User: The target is guanylate kinase from the Patescibacteria group: MKGKFILVIGPSGSGKGTLINHIRPLFPALQYPKSSTTRSMRANEKHGEHYYFLSREEFQSRIESGDFLEWAEYGGHFYGTLASEVMPLLDGGMTALKELEVQGVRQLQKKIPKEELAVIFVNAGSWSEMEARIRARASISETELEKRKERYQDEMNFMSEADFVIENHSGEVDAAKKRFAEVVESLIAG
The starting minibinder is: MNNFDKMTLKELRQYLKKILNYIKYAGKVAASPTASDGDRARLEEEIATFRDDYAAYAAEVRRREQ

Predicted complex (target, then binder):
Amino acid sequence: MKGKFILVIGPSGSGKGTLINHIRPLFPALQYPKSSTTRSMRANEKHGEHYYFLSREEFQSRIESGDFLEWAEYGGHFYGTLASEVMPLLDGGMTALKELEVQGVRQLQKKIPKEELAVIFVNAGSWSEMEARIRARASISETELEKRKERYQDEMNFMSEADFVIENHSGEVDAAKKRFAEVVESLIAG
Amino acid sequence: MNNFDKMTLKELRQYLKKILNYIKYAGKVAASPTASDGDRARLEEEIATFRDDYAAYAAEVRRREQ
Repeated sequence: MKGKFILVIGPSGSGKGTLINHIRPLFPALQYPKSSTTRSMRANEKHGEHYYFLSREEFQSRIESGDFLEWAEYGGHFYGTLASEVMPLLDGGMTALKELEVQGVRQLQKKIPKEELAVIFVNAGSWSEMEARIRARASISETELEKRKERYQDEMNFMSEADFVIENHSGEVDAAKKRFAEVVESLIAG
Repeated sequence: MNNFDKMTLKELRQYLKKILNYIKYAGKVAASPTASDGDRARLEEEIATFRDDYAAYAAEVRRREQ
């Protein structure tokens, strides 16, 4: 009995969260493994609800022990996925889904058999389209915008390596939701 | 949240089986000599959540078979 780990990637602002929220009620048996982070817990957050909050020292100790399937640093904080969050799900034959960045996907590809992984890339279009979305949602410094552009370019270089690409250009969200649900359904079925 | 309306009886029965398998494998990880106290507590909480799901999904299967 084989489990499947669905990895959803794509540039920030590409609509990954919207697509995931759309399919969440459609597939009640789908599992959503949590991340661990060294970021401080916010007032509206609860440990273990969406993140496990670790000290920097504990996170580094777990890296050295080989406990993470993948980890990366963002904005001065570590984020990672513990093997114990994922492997019992897959060994039990369940399907899991997680939003990740390219660095995390590449690490998982080295540790989990290809037939147990599926990479879905959400393509939101050109950088100019993405920049417009970013600016519309929040004010942002030019330094931070340049960092996001570099990440966008790195992620777009990965698109040709994905198993599936979901087109989610401006005005296409309903078609993207439908296609995303179809891909996820096919991966659950086998 | 349990959304039984989205699952056939066959899918419900398959999911019940997968829950029992998860509990088995998560229990083995929690019992490992290398498991930290934090890992054990976290996995035991997840196992408890899946036991609750099992009870709810098993009750739904029984309801549909009546």

Model: All structures and binding effects here are predictions, as none of these binders has been made or assayed.

User: What does K6A+S36A do to the binder?

Model: This mutant is expected to be a stronger binder and becomes the baseline. Binder loop residue 6 keeps its contact with target P28 but gives up L26, while A36, in another loop, now grazes target R62. These small shifts don't explain the gain, and neither mutation can be credited alone.

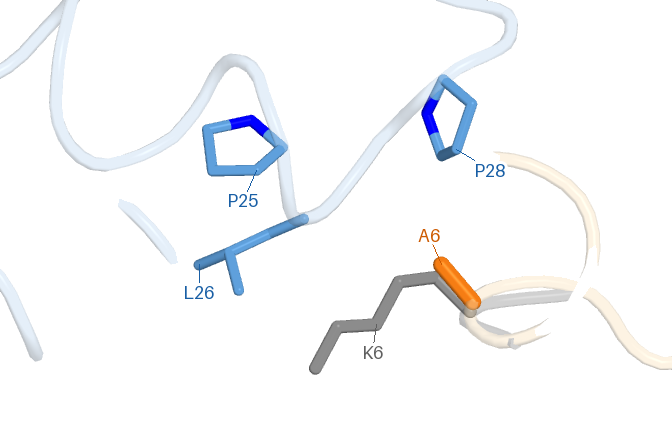
K6A beside target P25, L26 and P28, with the old side chain gray, the new one orange and target residues blue. Throughout, dashed lines are the polar contacts of just the one model drawn; the text goes by what most predictions agree on, which may be fewer bonds.

User: And M7D+Y22L?

Model: The pair is predicted to be very harmful, so the baseline stays. Binder loop residue M7 normally rests against target P28, and Y22 in helix 1 against target P88 and L89. The mutant cannot be placed reliably, perhaps because it puts a charge at one nonpolar contact and removes a ring from the other.

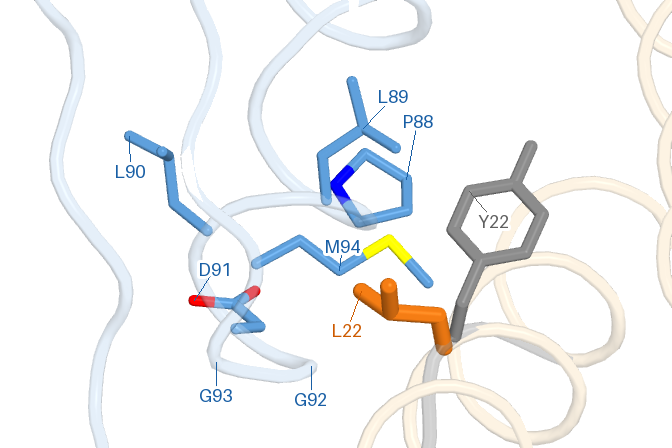
Y22L laid onto the baseline pose, near target P88, L89 and M94.

User: What about Y22H alone?

Model: It is far inferior by the score, again with no dependable binding position. Histidine keeps a ring but is smaller and more polar, suggesting that target P88 and L89 need tyrosine's broad hydrophobic face.

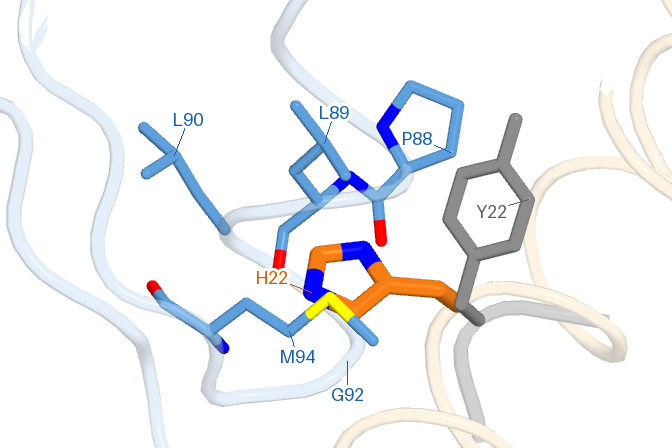
Y22H superimposed on the baseline pose, beside target P88, L89 and M94.

User: How does I19M+D39W fare?

Model: A much weaker binder is expected. In the baseline, I19 only brushes target M94, while D39 in helix 2 forms a salt bridge with target R62 and a hydrogen bond with S84, despite the target's acidic D67 nearby. The mutant's placement is uncertain. Trading that salt bridge for a bulky ring is a plausible cause, though I19M may contribute.

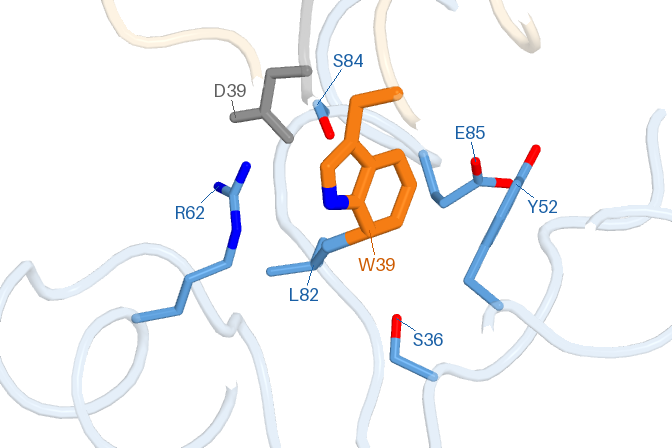
D39W among target Y52, R62, S84 and E85.

User: What happens with Y25F+Y57E?

Model: This mutant is inferior by the score and is dropped. F25 preserves tyrosine's contacts with target P88, D91 and G92. E57 in helix 2 loses a faint contact with target P28, and binder Y15 loses its hydrogen bond to target Q31. Either mutation could be responsible.

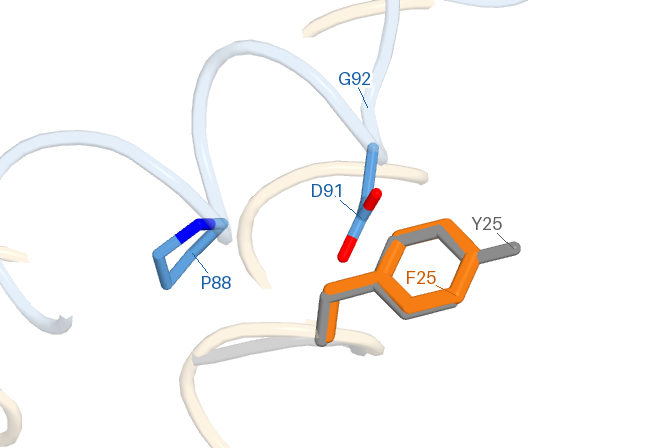
Y25F against target P88, D91 and G92.

User: And K18Q?

Model: It is predicted to be helpful and joins the baseline. Like lysine, this helix 1 glutamine hydrogen-bonds to the backbone of target G93 and lies against G93 and M94. The unchanged contacts leave the gain unexplained.

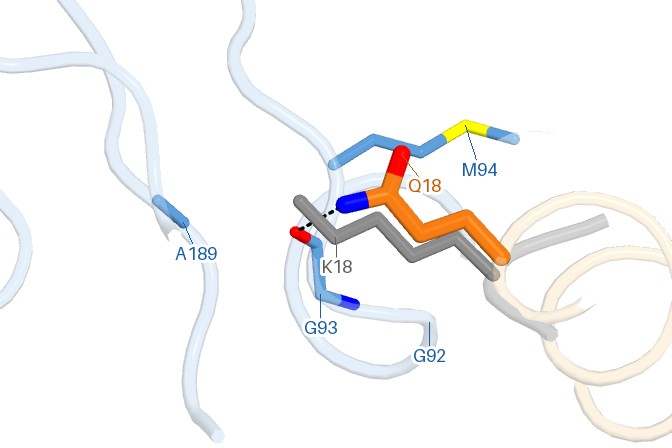
K18Q near target G92, G93 and M94.

User: What comes of R13K+T34R?

Model: The pair is predicted to be harmless but brings no gain, so it isn't kept. Neither position, in helix 1 and a loop respectively, holds a lasting target contact before or after. Elsewhere, binder N3 picks up a hydrogen bond to the backbone of target P25.

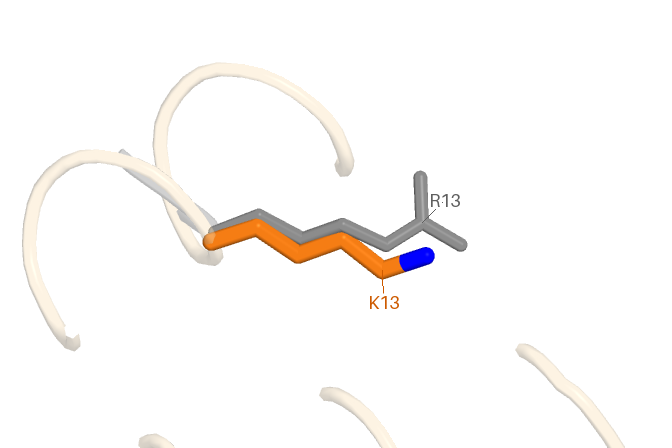
R13K, with no target residue near enough to draw.

User: How about N21S?

Model: Predicted binding is about the same, and the baseline stands. Both side chains meet target G92 from helix 1, so the smaller serine apparently suffices.

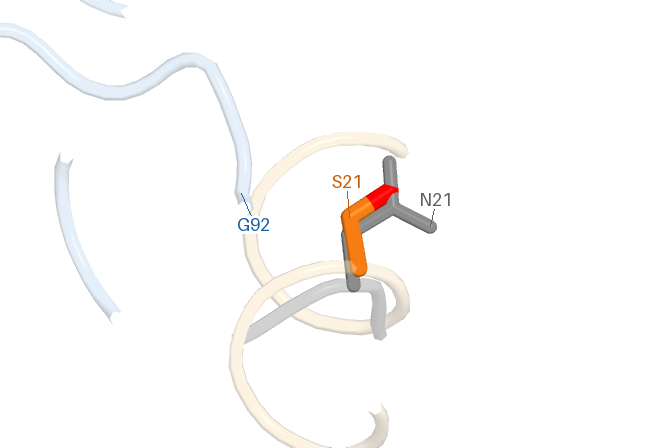
N21S next to target G92.

User: And Y25A?

Model: It ties with the baseline by the score and isn't adopted. Alanine still touches target P88 but no longer reaches D91 or G92. The ring's extra contacts therefore seem dispensable, unlike those of binder Y22 one helical turn away.

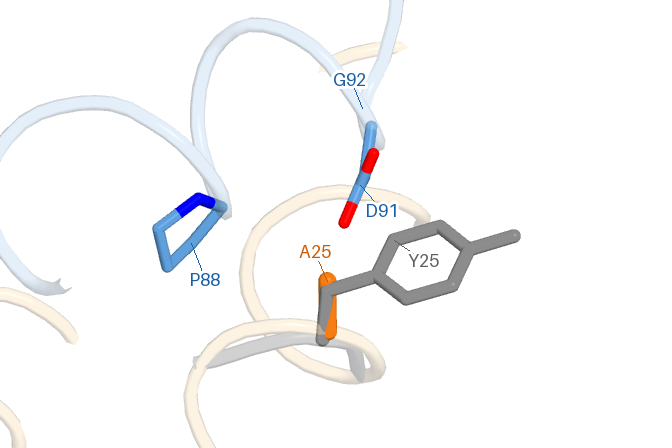
Y25A beside target P88, D91 and G92.

User: What does L12M+V29I+E46H do?

Model: The mutant is superior by the score, and all three mutations carry forward. In helix 1, position 12 stays off the target, while the larger I29 settles against target P88, where valine only skimmed S84 and P88. In helix 2, position 46 exchanges a salt bridge with target K34 for hydrogen bonds to target Y52 and E85.

Snugger packing and a better partner for that acidic residue may both help, but their effects aren't separated. The gain comes despite binder N3 losing contact with target P28 and binder Y15 losing its hydrogen bond to target Q31.

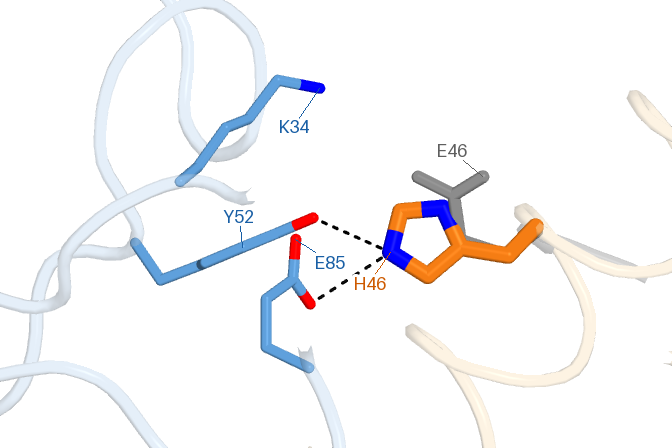
E46H with target K34, Y52 and E85.

User: What about N3L+Q14M?

Model: Little change in binding is expected, so the baseline remains. Leucine gives up the loop's hydrogen bond to the backbone of target P25 and just grazes target P28. M14 in helix 1 loses a glancing contact with target M1. Neither original contact appears essential.

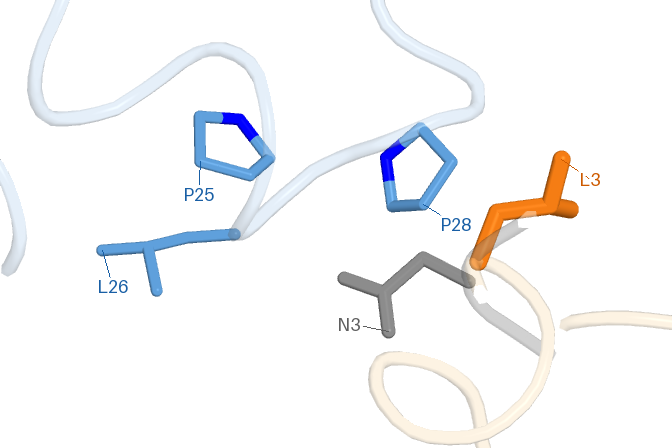
N3L near target P25, L26 and P28.

User: And A26D?

Model: This is expected to be a far weaker binder. A26 in helix 1 sits against target P88, and with aspartate no reliable complex emerges. A larger, charged group probably fits poorly against proline's nonpolar ring, which offers nothing to replace the water it would shed.

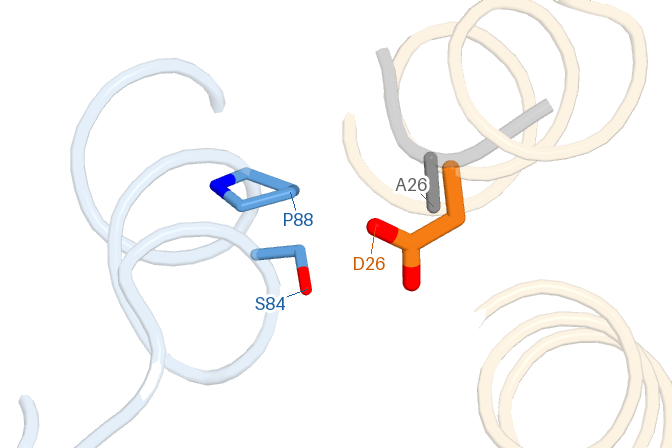
A26D laid onto the baseline pose, by target S84 and P88.

User: How does Y15R+F50Y turn out?

Model: It is predicted to be severely harmful. R15 retains tyrosine's contact with target A29. F50 in helix 2 nestles among target Q31, L89 and M94, whereas Y50 adds a hydrogen bond to Q31 but loses L89. The hydroxyl may draw the ring out of a hydrophobic seat, although the new charge at binder position 15 could also matter.

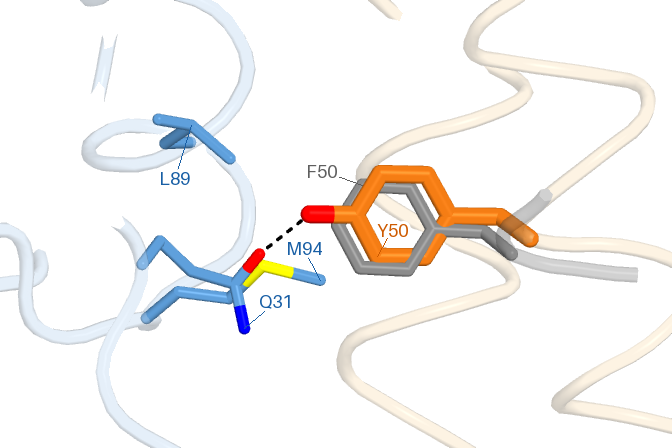
F50Y among target Q31, L89 and M94.

User: What does Q18R change?

Model: The mutant is level by the score, and glutamine stays. Arginine makes the same backbone hydrogen bond to target G93 and the same contacts with G93 and M94. Binder N3 regains target P28, while binder Y22 loses a contact with target M94. Since arginine is tolerated, charge removal alone is unlikely to explain K18Q.

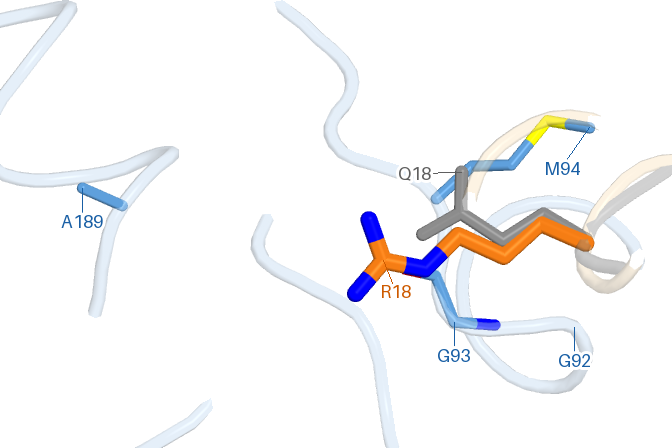
Q18R beside target G92, G93 and M94.

User: And Y25E?

Model: It is predicted to be harmless, without displacing the baseline. Glutamate touches target P88 and D91 but not G92, and brings its negative charge close to that of D91. Tolerating even this suggests a permissive position.

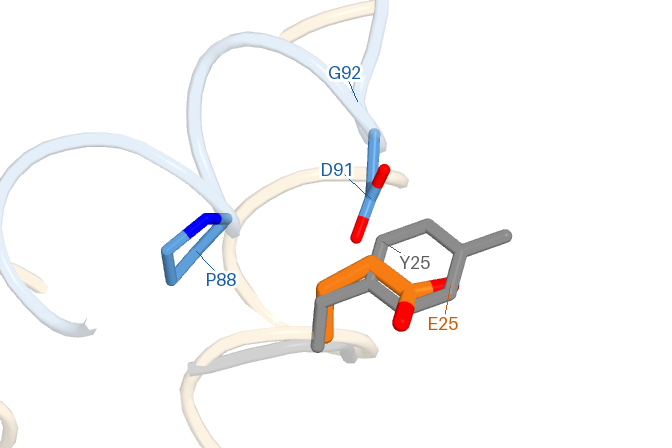
Y25E near target P88, D91 and G92.

User: What happens with L43F+Y57T?

Model: A weaker binder is expected. In helix 2, F43 keeps leucine's contact with target S84 and extends to P88, while T57 loses tyrosine's light touch on target P28. Binder A6 and R42 gain contacts with target L26 and E85 respectively, but binder Y25 and A26 lose target P88, and binder Y22 loses target M94. The new ring may crowd helix 1 aside. However, both mutants replacing Y57 fare worse, so that position may matter too.

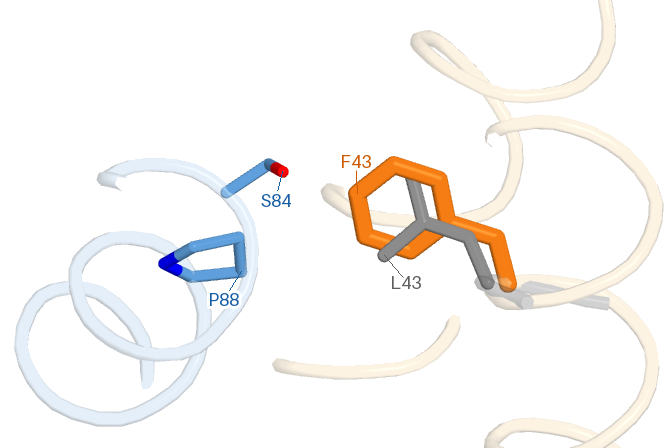
L43F against target S84 and P88.

User: How about Y15F?

Model: Binding is predicted to be essentially unchanged, and tyrosine is retained. Phenylalanine still meets target A29, though binder Y22 loses target M94. The baseline already lacks the hydrogen bond to target Q31, which may be why the hydroxyl is expendable.

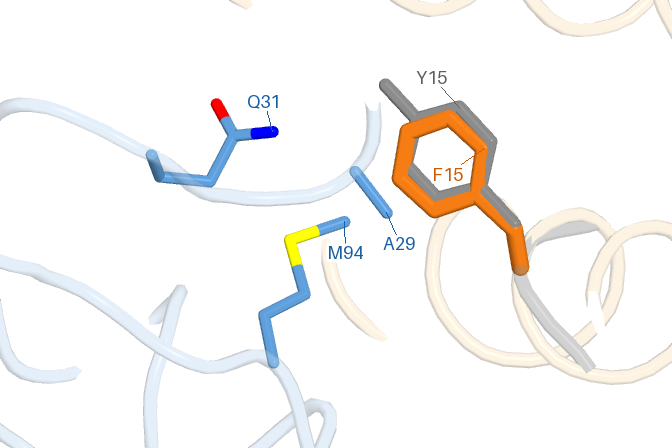
Y15F with target A29, Q31 and M94.

User: Which design is best overall?

Model: The one carrying K6A+L12M+K18Q+V29I+S36A+E46H is far superior to the start by the score, and its interface is modelled with confidence. Its sequence is: MNNFDAMTLKEMRQYLKQILNYIKYAGKIAASPTAADGDRARLEEHIATFRDDYAAYAAEVRRREQ

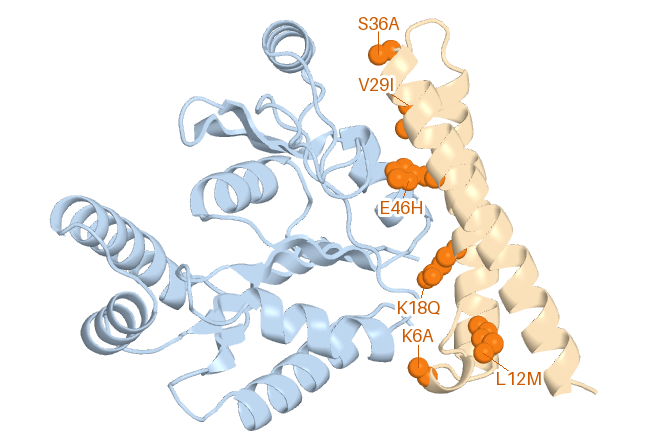
The final complex, with the target pale blue, the binder pale orange and side chains that differ from the start as orange spheres.

User: What does this target want from a binder?

Model: The predictions favor hydrophobic cover over target P88, L89 and M94. On the binder, that means a large aromatic Y22, a small A26, and probably phenylalanine at 50 and isoleucine at 29. They also favor glutamine over lysine at 18, facing the backbone of target G93, with arginine doing about as well as glutamine.

The best design's helix 2 adds polar partners: D39 for target R62, R42 for target S84 and E85, and H46 for target Y52 and E85, though none is varied alone. Binder positions 21 and 25 are forgiving, and 15 can spare its hydroxyl.

The clearest things to avoid are histidine at 22 and aspartate at 26. On evidence from paired mutations only, the predictions also discourage leucine at 22, bulky rings at 39 or 43, a hydroxyl on the ring at 50, and replacing Y57.